# Antibody swaps against a Lactobacillaceae helix-turn-helix domain-containing protein

Target sequence: MSDLGNKKIMAENIQRLMDSHGISRRKLATDLGFSYTTLSAWLQGETYPRIDKIEMMANYFGVSKADLVERPHKENKVAETIAAHIDDDTPEEERQQIINFIENLKKARK

Starting antibody Fv, numbered sequentially along each chain: VH: QVQLQQSGTELKKPGASVKISCKATGYTFTDYLIEWIKQRPGHGLEWIGEIYPGDGSTNYNENFKGKATFTANTSSNTVYMQLSSLTSEDSAVYYCARGTDDIAADYWGQGTLVTVSA VL: DIVMTQSQKFMSTSVGDRVSVTCKASQNVQKFLAWYQEKPGQSPKTLIYSATTRASGVPDRFTGSASGTDFTLTITNVQSEDLAEYFCQQHYKYPYTFGGGTKLEIK

Predicted complex (target, then binder):
Amino acid sequence: MSDLGNKKIMAENIQRLMDSHGISRRKLATDLGFSYTTLSAWLQGETYPRIDKIEMMANYFGVSKADLVERPHKENKVAETIAAHIDDDTPEEERQQIINFIENLKKARK
Amino acid sequence: QVQLQQSGTELKKPGASVKISCKATGYTFTDYLIEWIKQRPGHGLEWIGEIYPGDGSTNYNENFKGKATFTANTSSNTVYMQLSSLTSEDSAVYYCARGTDDIAADYWGQGTLVTVSA
Amino acid sequence: DIVMTQSQKFMSTSVGDRVSVTCKASQNVQKFLAWYQEKPGQSPKTLIYSATTRASGVPDRFTGSASGTDFTLTITNVQSEDLAEYFCQQHYKYPYTFGGGTKLEIK
């Protein structure tokens, strides 16, 4: 049920970020000092990285730890529910990005 | 041009150990995995595990943990597999093969026959 | 462990025929499926990787295909030199398991 600690979700997120950045398994392992076969086990959903490794990858890809540990957001109609999930500690830049996204969806409906 | 040359046939007694070599030529040794595969007559193929010579990292099939140990010597472009505490169940042909993320094995060694008998 | 099942242990065919060797994975392995050919007295040779991609130097009469967890190696215009045992292997998750093999005999 919870996305946290889900090996499959973590594996899919690491692979997605590698693909979008054009980063091979070899390069990721080399750049962050990860064991190649340990990274392979994470990518296969066999094991789950410790929090310090998650933070290293988040920093490397320029994303939040949430972008690694949680299911990717569905873009589209989920915008209506985003407001219900925004909390008070969401950074102002992220709030503005979310608002802009919602406005663009409203505009496209016309 | 890629070649994996394995060491020769081994005759061993139960309880001994054996070390099989696999020398790689024709490519950048540290950029590719080396896979180890066991073939017993009538039992098909069994994956033992792999080593990445680039960082020395390994992954073993659970069935071979404590039985097989991989090492690599980047100065001689050679990987080794040691099999410990040999029994008749270890009598097989053992292959090394080169691999990548996308290709489990693209080039195979010629195989090393290990025979364990009292 | 992911179990790879080759339900046909032996197959017999004639030169010029079409034959299909099947392999079923016990769970989704995506594209991470290879086919190997082992001729008598020789080490295995890679025929297909990534489920459908022929390895260099493999004749186009060898074709890999996939549908869900069902994988097929198809040999058209079978030749006498195709006498071999054929194995599938998944490399999606550790340990990288093999199918039990299918021996192809040529009449």
């Amino acid at each position: 049920m919870s996305d946290l600690g889900n090996k499959k979700i973590m594996a899919e997120n690491i692979q997605r970020l590698m693909d979008s950045h054009g980063i091979s398994r070899r390069k990721l392992a080399t750049d962050l000092g990860f064991s190649y076969t340990t990274l392979s086990a994470w990518l296969q959903g066999e094991t789950y990285p410790r929090i310090d490794k998650i933070e290293m990858m988040a920093n490397y890809f320029g994303v939040s730890k949430a972008d690694l540990v949680e299911r990717p957001h569905k873009e589209n109609k989920v915008a209506e529910t985003i407001a219900a999930h925004i909390d008070d500690d969401t950074p102002e830049e992220e709030r503005q990005q979310i608002i802009n996204f919602i406005e663009n969806l409203k505009k496209a409906r016309k | 041009q890629v070649q994996l040359q394995q060491s020769g046939t081994e005759l061993k007694k139960p309880g001994a150990s054996v070390k099989i070599s696999c020398k790689a030529t024709g490519y950048t040794f540290t950029d590719y995995l080396i896979e180890w595969i066991k073939q017993r007559p009538g039992h098909g193929l069994e994956w033992i595990g792999e080593i990445y010579p680039g960082d020395g990292s390994t992954n073993y099939n659970e069935n071979f943990k404590g039985k097989a140990t991989f090492t690599a010597n980047t100065s001689s472009n050679t990987v080794y597999m040691q099999l410990s505490s040999l029994t008749s169940e270890d009598s097989a042909v053992y292959y090394c093969a080169r691999g990548t993320d996308d290709i489990a094995a693209d080039y195979w060694g010629q195989g090393t026959l290990v025979t364990v008998s009292a | 462990d992911i179990v790879m099942t080759q339900s046909q242990k032996f197959m017999s065919t004639s030169v010029g025929d079409r034959v299909s060797v099947t392999c079923k994975a016990s769970q989704n392995v995506q594209k991470f499926l290879a086919w190997y050919q082992e001729k008598p007295g020789q080490s295995p040779k890679t025929l297909i990787y990534s489920a459908t991609t022929r390895a260099s130097g493999v004749p186009d009469r060898f074709t890999g295909s996939a549908s869900g967890t069902d994988f097929t190696l198809t040999i058209t215009n079978v030749q006498s030199e195709d006498l071999a045992e054929y194995f599938c292997q998944q490399h999606y998750k550790y340990p990288y398991t093999f199918g039990g093999g299918t021996k192809l005999e040529i009449k």

All structures and effects described here come from computational prediction, not measurement, and real binding may differ.

## 1. VL position 93

How would VL p.Lys93Gly, in CDR-L3, change the starting design's interaction with the target?

It is predicted to weaken it. Lys93 lies against target Gln44 and Glu46, and glycine has no side chain to cover them. The mutant cannot be placed with confidence, so its contacts are unknown. The starting design remains the running best.

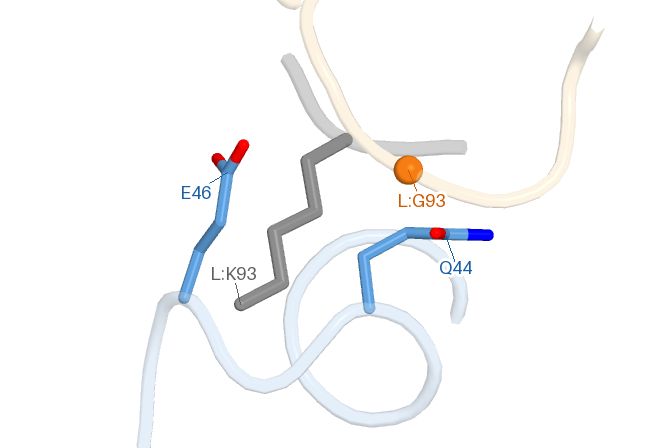
VL p.Lys93Gly beside target Gln44 and Glu46, with the old side chain in gray, the new in orange and target residues in blue. Dashes in these pictures mark polar contacts in a single prediction; the text follows the consensus of the predictions, so the two can differ.

## 2. VH positions 52 and 58

Suppose someone swaps in both VH p.Tyr52Val and VH p.Thr58Gly, in CDR-H2. Would that be an upgrade for binding?

No, a predicted downgrade. Tyr52 rests against target Tyr36, and the backbone of Thr58 hydrogen-bonds to target Thr37. No reliable arrangement emerges for the mutant. Losing the ring or loosening the loop could each be responsible, and neither swap is kept.

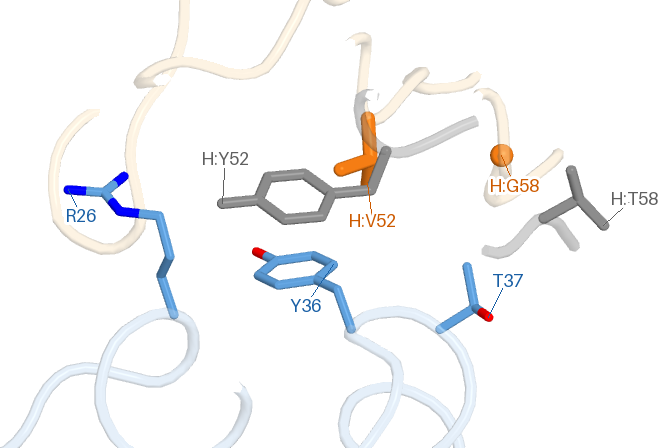
VH p.Tyr52Val and p.Thr58Gly with target Arg26, Tyr36 and Thr37.

## 3. VH position 101

Does VH p.Asp101Glu, in CDR-H3, favour or disfavour binding?

It favours binding in the prediction. Asp101 sits against target Arg25 and forms a salt bridge with it. Glutamate keeps both contacts and adds a hydrogen bond to target Tyr36, probably because its extra methylene lets the carboxylate reach further. This mutant becomes the running best.

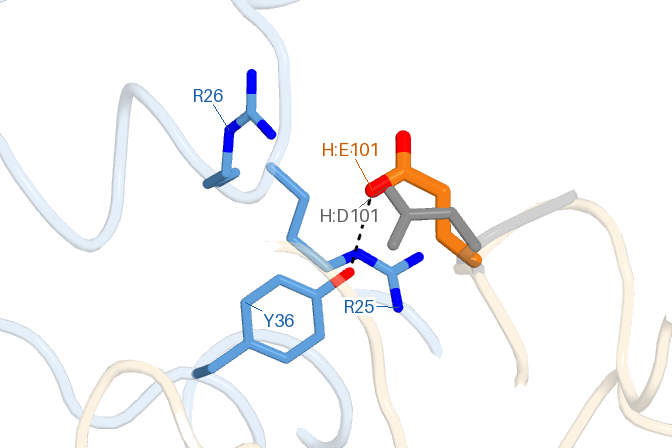
VH p.Asp101Glu with target Arg25, Arg26 and Tyr36.

## 4. VL position 94

Does binding rise after VL p.Tyr94Asn, in CDR-L3?

No, predicted binding falls. Tyr94 covers Ser40, Ala41 and Gln44 on a target helix, and its backbone hydrogen-bonds to Gln44. Asparagine only grazes target Gln44 and Glu46, and seems too small to span that patch. VH Ser57 also loses its contact with target Ser35 and its bond to the target Tyr36 backbone, while VL Lys93 comes away from Gln44. Tyr94 stays.

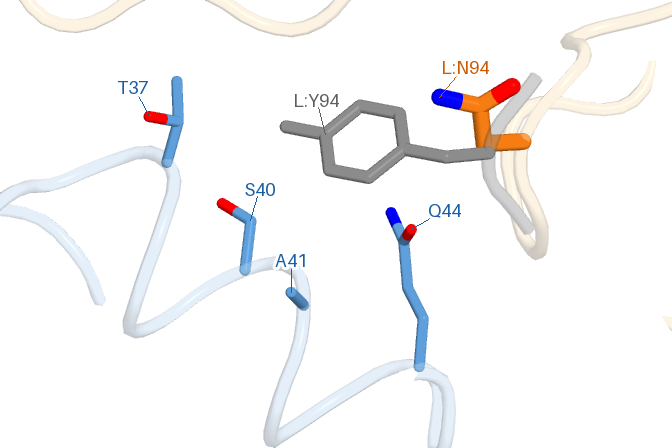
VL p.Tyr94Asn with target Thr37, Ser40, Ala41 and Gln44.

## 5. VH position 57

What would VH p.Ser57Ala, in CDR-H2, do to the interaction?

It is expected to weaken it greatly. Ser57 nestles against target Ser35 and Thr37, hydrogen-bonding to the backbone of Tyr36 and Thr37 and to the Thr37 side chain. Alanine lacks the hydroxyl, and the mutant has no dependable binding position. That small polar group probably anchors the loop, and serine is retained.

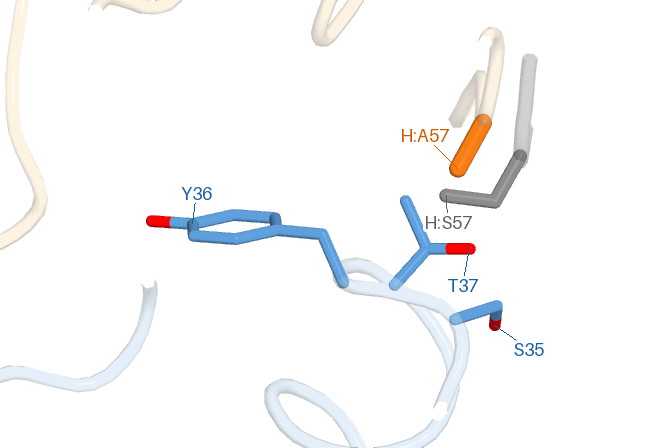
VH p.Ser57Ala with target Ser35, Tyr36 and Thr37.

## 6. VL position 96

Suppose VL p.Tyr96Asn is made in CDR-L3. Is that an upgrade?

No, a large predicted downgrade. Tyr96 hydrogen-bonds to target Gln44. Asparagine can form hydrogen bonds too, but it is much shorter and may be unable to reach. This remains an inference, since the mutant's placement is uncertain. The running best is unchanged.

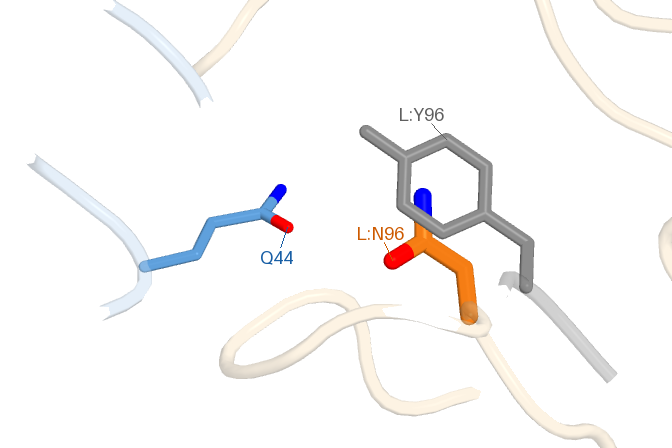
VL p.Tyr96Asn with target Gln44.

## 7. VL position 92

Is binding favoured or disfavoured by VL p.Tyr92Arg, in CDR-L3?

It is strongly favoured, according to the model. Tyr92 only brushes target Gln44, whereas arginine settles against it. A long, flexible side chain with a polar tip plausibly fits this part of the helix better than a rigid ring. Arg92 joins VH Glu101 in the running best.

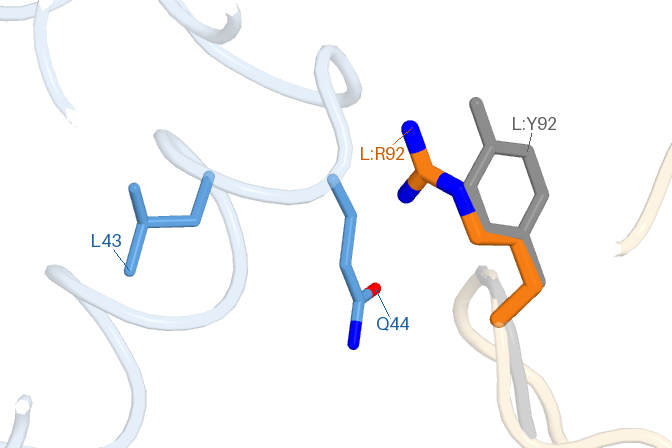
VL p.Tyr92Arg with target Leu43 and Gln44.

## 8. VH position 52

Can you determine whether binding rises after VH p.Tyr52Leu?

It is predicted to fall sharply. Both tyrosine and leucine lie against target Tyr36, so the contacts alone do not explain the drop. A flat aromatic ring may suit that neighbour in a way a branched aliphatic group cannot. Tyr52 stays.

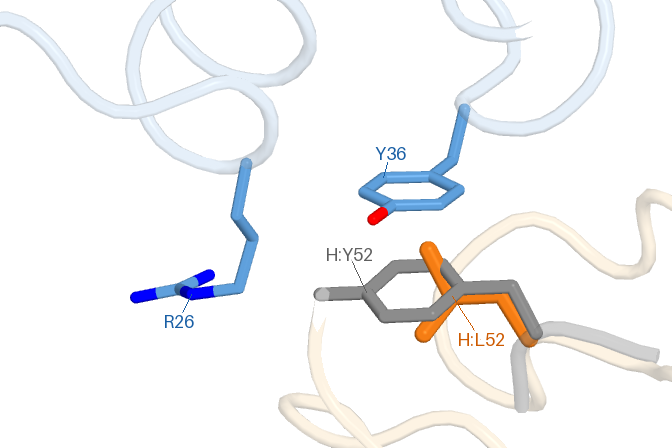
VH p.Tyr52Leu with target Arg26 and Tyr36.

## 9. VL position 93

With VH Glu101 and VL Arg92 now present, how would VL p.Lys93Gly change the interaction?

It would weaken it greatly, the model suggests. Gly93 makes a backbone hydrogen bond to target Gln44 but gives up lysine's packing against Gln44 and Glu46. VH Ser57 also loses touch with target Ser35. The new bond apparently cannot replace a long, positive side chain beside an acidic residue, and the swap is dropped.

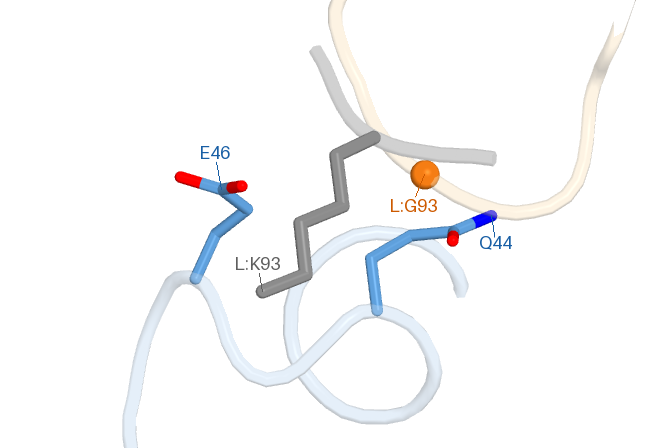
VL p.Lys93Gly with target Gln44 and Glu46.

## 10. VL position 30

Suppose someone swaps in VL p.Gln30Arg, in CDR-L1. Would binding get an upgrade?

No, the prediction is more of a wash. Gln30 has no lasting contact with the target, and arginine merely skims target Gln15. Elsewhere, VH Tyr52 gains contact with target Arg26, to no evident benefit. Position 30 seems too peripheral to matter much, and the running best stands.

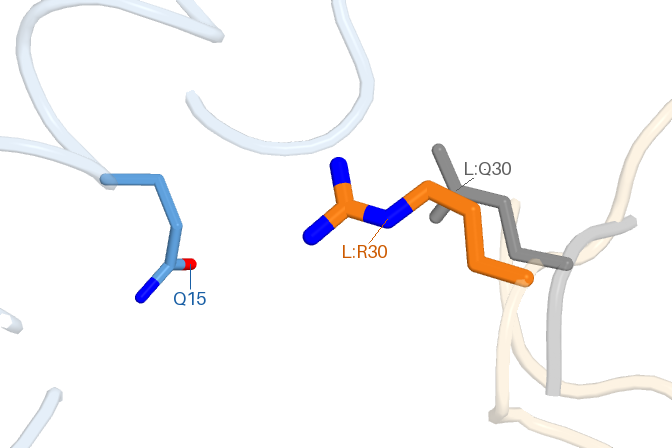
VL p.Gln30Arg with target Gln15.

## 11. VL positions 30 and 93

Do VL p.Gln30Arg and VL p.Lys93Gly together favour or disfavour binding?

They strongly disfavour predicted binding. Arg30 finds no steady partner, and Gly93 hardly meets target Gln44, where lysine covers both Gln44 and Glu46. VH Tyr52 again picks up target Arg26. Mutants 9 and 10 test these swaps separately and point to the loss of lysine as the cause. The pair is set aside.

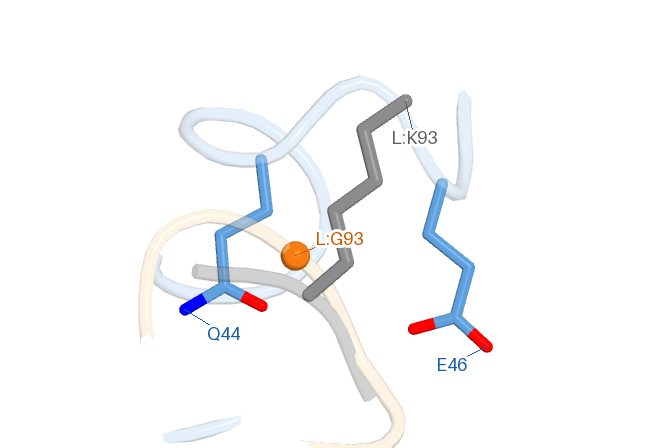
VL p.Lys93Gly with target Gln44 and Glu46.

## 12. VH position 55

Does binding rise after VH p.Asp55Glu, in CDR-H2?

No, computed binding falls steeply. Glutamate keeps aspartate's hydrogen bond to the target Tyr36 backbone and adds packing against Ser35 and Tyr36, but the antibody shifts. Target Arg26 gains contacts with VH Tyr52 and Thr100 and a salt bridge with VH Glu101, while losing its packing against VH Asp31. VH Ser57 loses target Ser35 and its bond to the Tyr36 backbone.

The longer acid appears to disturb a close fit, despite the added contacts. Asp55 stays.

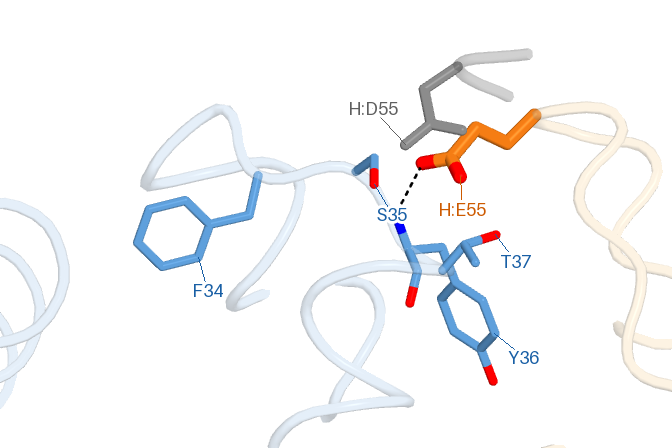
VH p.Asp55Glu with target Phe34, Ser35, Tyr36 and Thr37.

## 13. VL positions 30 and 55

How would VL p.Gln30Arg combined with VL p.Ala55Phe, in CDR-L2, change the interaction?

They are predicted to strengthen it. Neither position holds a steady target contact before or after, so contacts offer no explanation. Arg30 alone makes little difference in mutant 10, which suggests that Phe55 contributes, by itself or with Arg30, perhaps through packing within the antibody. Both swaps enter the running best.

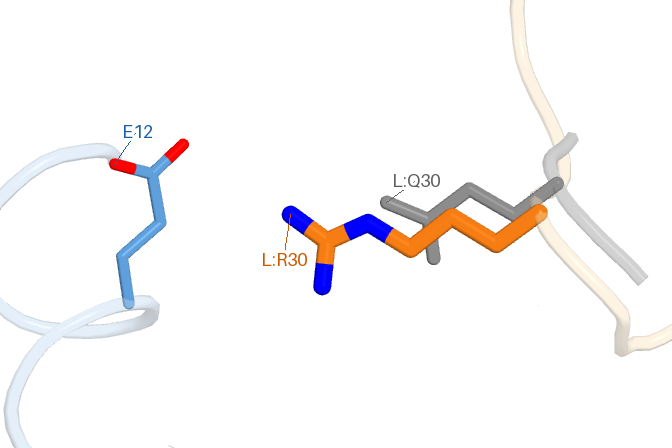
VL p.Gln30Arg with target Glu12.

## 14. VH position 57

Suppose VH p.Ser57Asn is introduced. Would that be an upgrade?

No, the model gives a severe downgrade, with no trustworthy placement on the target. Asparagine is polar, but its larger amide may not fit where serine bonds to target Tyr36 and Thr37. Together with the alanine result, this suggests a need for both small size and a hydroxyl. Ser57 is kept.

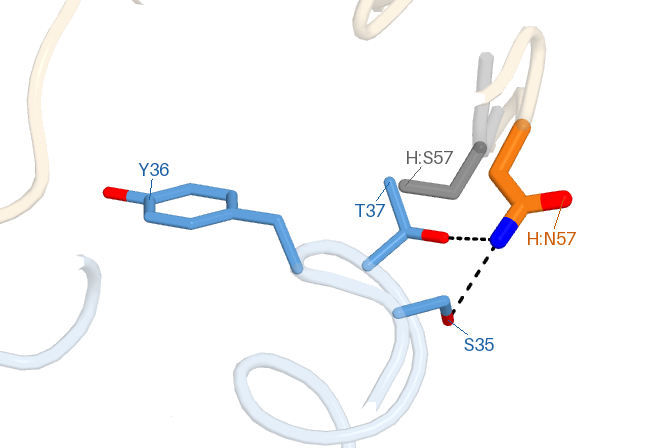
VH p.Ser57Asn with target Ser35, Tyr36 and Thr37.

## 15. VL position 94

In the current running best, does VL p.Tyr94Asn favour or disfavour binding?

It is expected to disfavour it. Asn94 makes a backbone hydrogen bond to target Glu46, and VL Tyr96 gains packing against target Gln44. However, the ring's coverage of target Ser40, Ala41 and Gln44 is gone. VL Lys93 also leaves Gln44, and VH Ser57 loses its bond to the target Tyr36 backbone. The broad ring again seems hard to replace, and it stays.

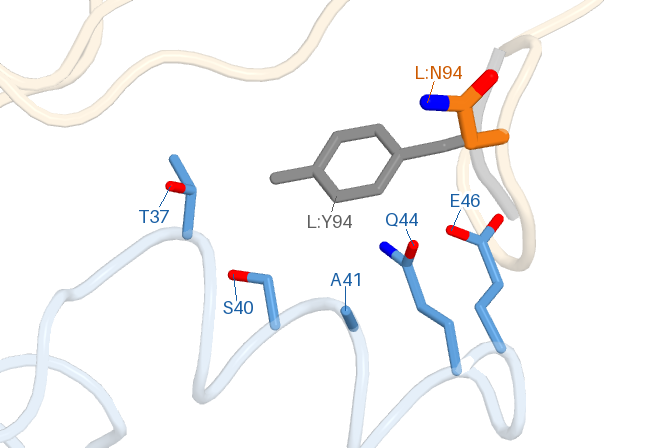
VL p.Tyr94Asn with target Thr37, Ser40, Ala41, Gln44 and Glu46.

## 16. VH positions 31 and 52

Does binding rise after VH p.Asp31Ser, in CDR-H1, together with VH p.Tyr52Asp?

No, it drops heavily in the prediction. Asp31 lies against target Arg26 and forms a salt bridge that neutral serine cannot make. The other swap replaces the ring beside target Tyr36 with a small acid. The resulting complex is too uncertain to read, and either swap could be responsible. Neither is carried forward.

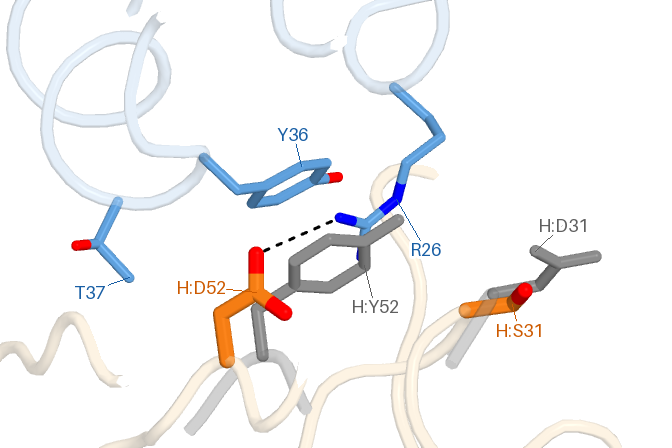
VH p.Tyr52Asp and p.Asp31Ser with target Arg26, Tyr36 and Thr37.

## 17. VH position 52 and VL position 30

What would VH p.Tyr52Ala plus VL p.Arg30Ser do to the interaction?

They are predicted to weaken it greatly. Ala52 still touches target Tyr36, though with only a methyl group, and VH Asp31 loses its packing against target Arg26. VL position 30 has no steady target contact either way. Losing the ring would fit the leucine result, but this pair does not isolate it. The running best holds.

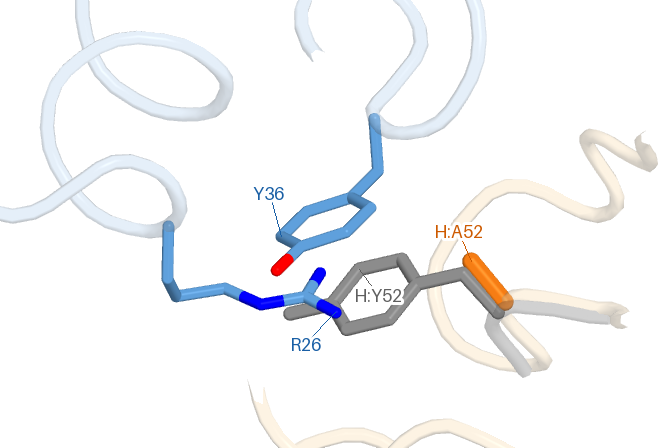
VH p.Tyr52Ala with target Arg26 and Tyr36.

## 18. VH position 55

Suppose VH p.Asp55Glu is made with VL Arg30 and Phe55 in place. Is it an upgrade?

No, a large predicted downgrade. Asp55 bonds to the target Tyr36 backbone, while the glutamate mutant yields no convincing complex. As in mutant 12, the extra length probably does not fit this site, even though the charge is conserved. Aspartate remains.

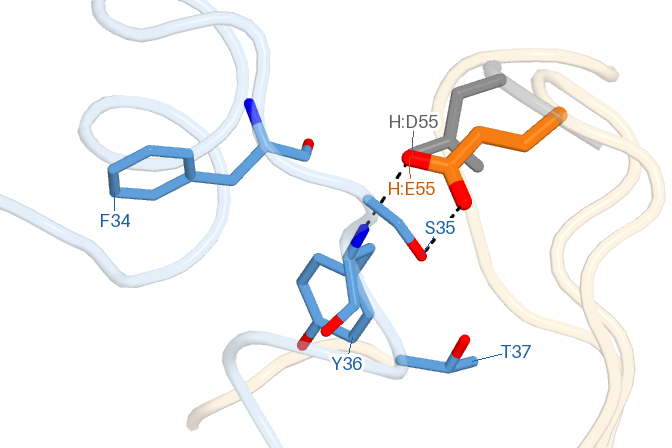
VH p.Asp55Glu with target Phe34, Ser35, Tyr36 and Thr37.

## The resulting design

The overall best is mutant 13, which carries VH p.Asp101Glu and VL p.Gln30Arg, p.Ala55Phe and p.Tyr92Arg. It is predicted to bind far better than the starting design, with moderate confidence in the modelled interface.

Its sequence: VH: QVQLQQSGTELKKPGASVKISCKATGYTFTDYLIEWIKQRPGHGLEWIGEIYPGDGSTNYNENFKGKATFTANTSSNTVYMQLSSLTSEDSAVYYCARGTEDIAADYWGQGTLVTVSA VL: DIVMTQSQKFMSTSVGDRVSVTCKASQNVRKFLAWYQEKPGQSPKTLIYSATTRFSGVPDRFTGSASGTDFTLTITNVQSEDLAEYFCQQHRKYPYTFGGGTKLEIK

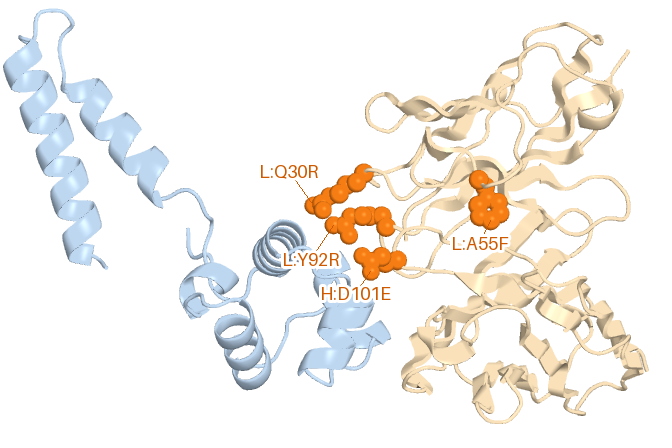
The final complex, with the target in pale blue, the antibody in pale orange and side chains that differ from the start as orange spheres.

## What this target wants from a binder

Around target Ser35, Tyr36 and Thr37, the predictions favour a closely fitted CDR-H2: a small hydroxyl at VH Ser57, a short acid at VH Asp55 and an aromatic ring at VH Tyr52. VH Leu33, Thr58 and Asn59 complete this patch, though none is tested alone.

Target Arg25 and Arg26 are met by acids. VH Asp31 forms a salt bridge with Arg26, and the longer glutamate is favoured at VH 101. In the final model, Glu101 rests against Arg25 and hydrogen-bonds to its backbone, without the earlier salt bridge or bond to Tyr36.

From target Ser40 to Glu46, the predictions favour large CDR-L3 side chains. VL Lys93 covers Gln44 and Glu46, VL Tyr94 spans the helix surface, and VL Tyr96 bonds to Gln44. VL Arg92 reaches the Leu43 backbone in the final model. VL Arg30 and Phe55 are favoured as a pair, without steady target contact.

The predictions argue against shrinking VL 93, 94 or 96, removing the ring at VH 52, lengthening VH Asp55, or replacing VH Ser57 with alanine or asparagine.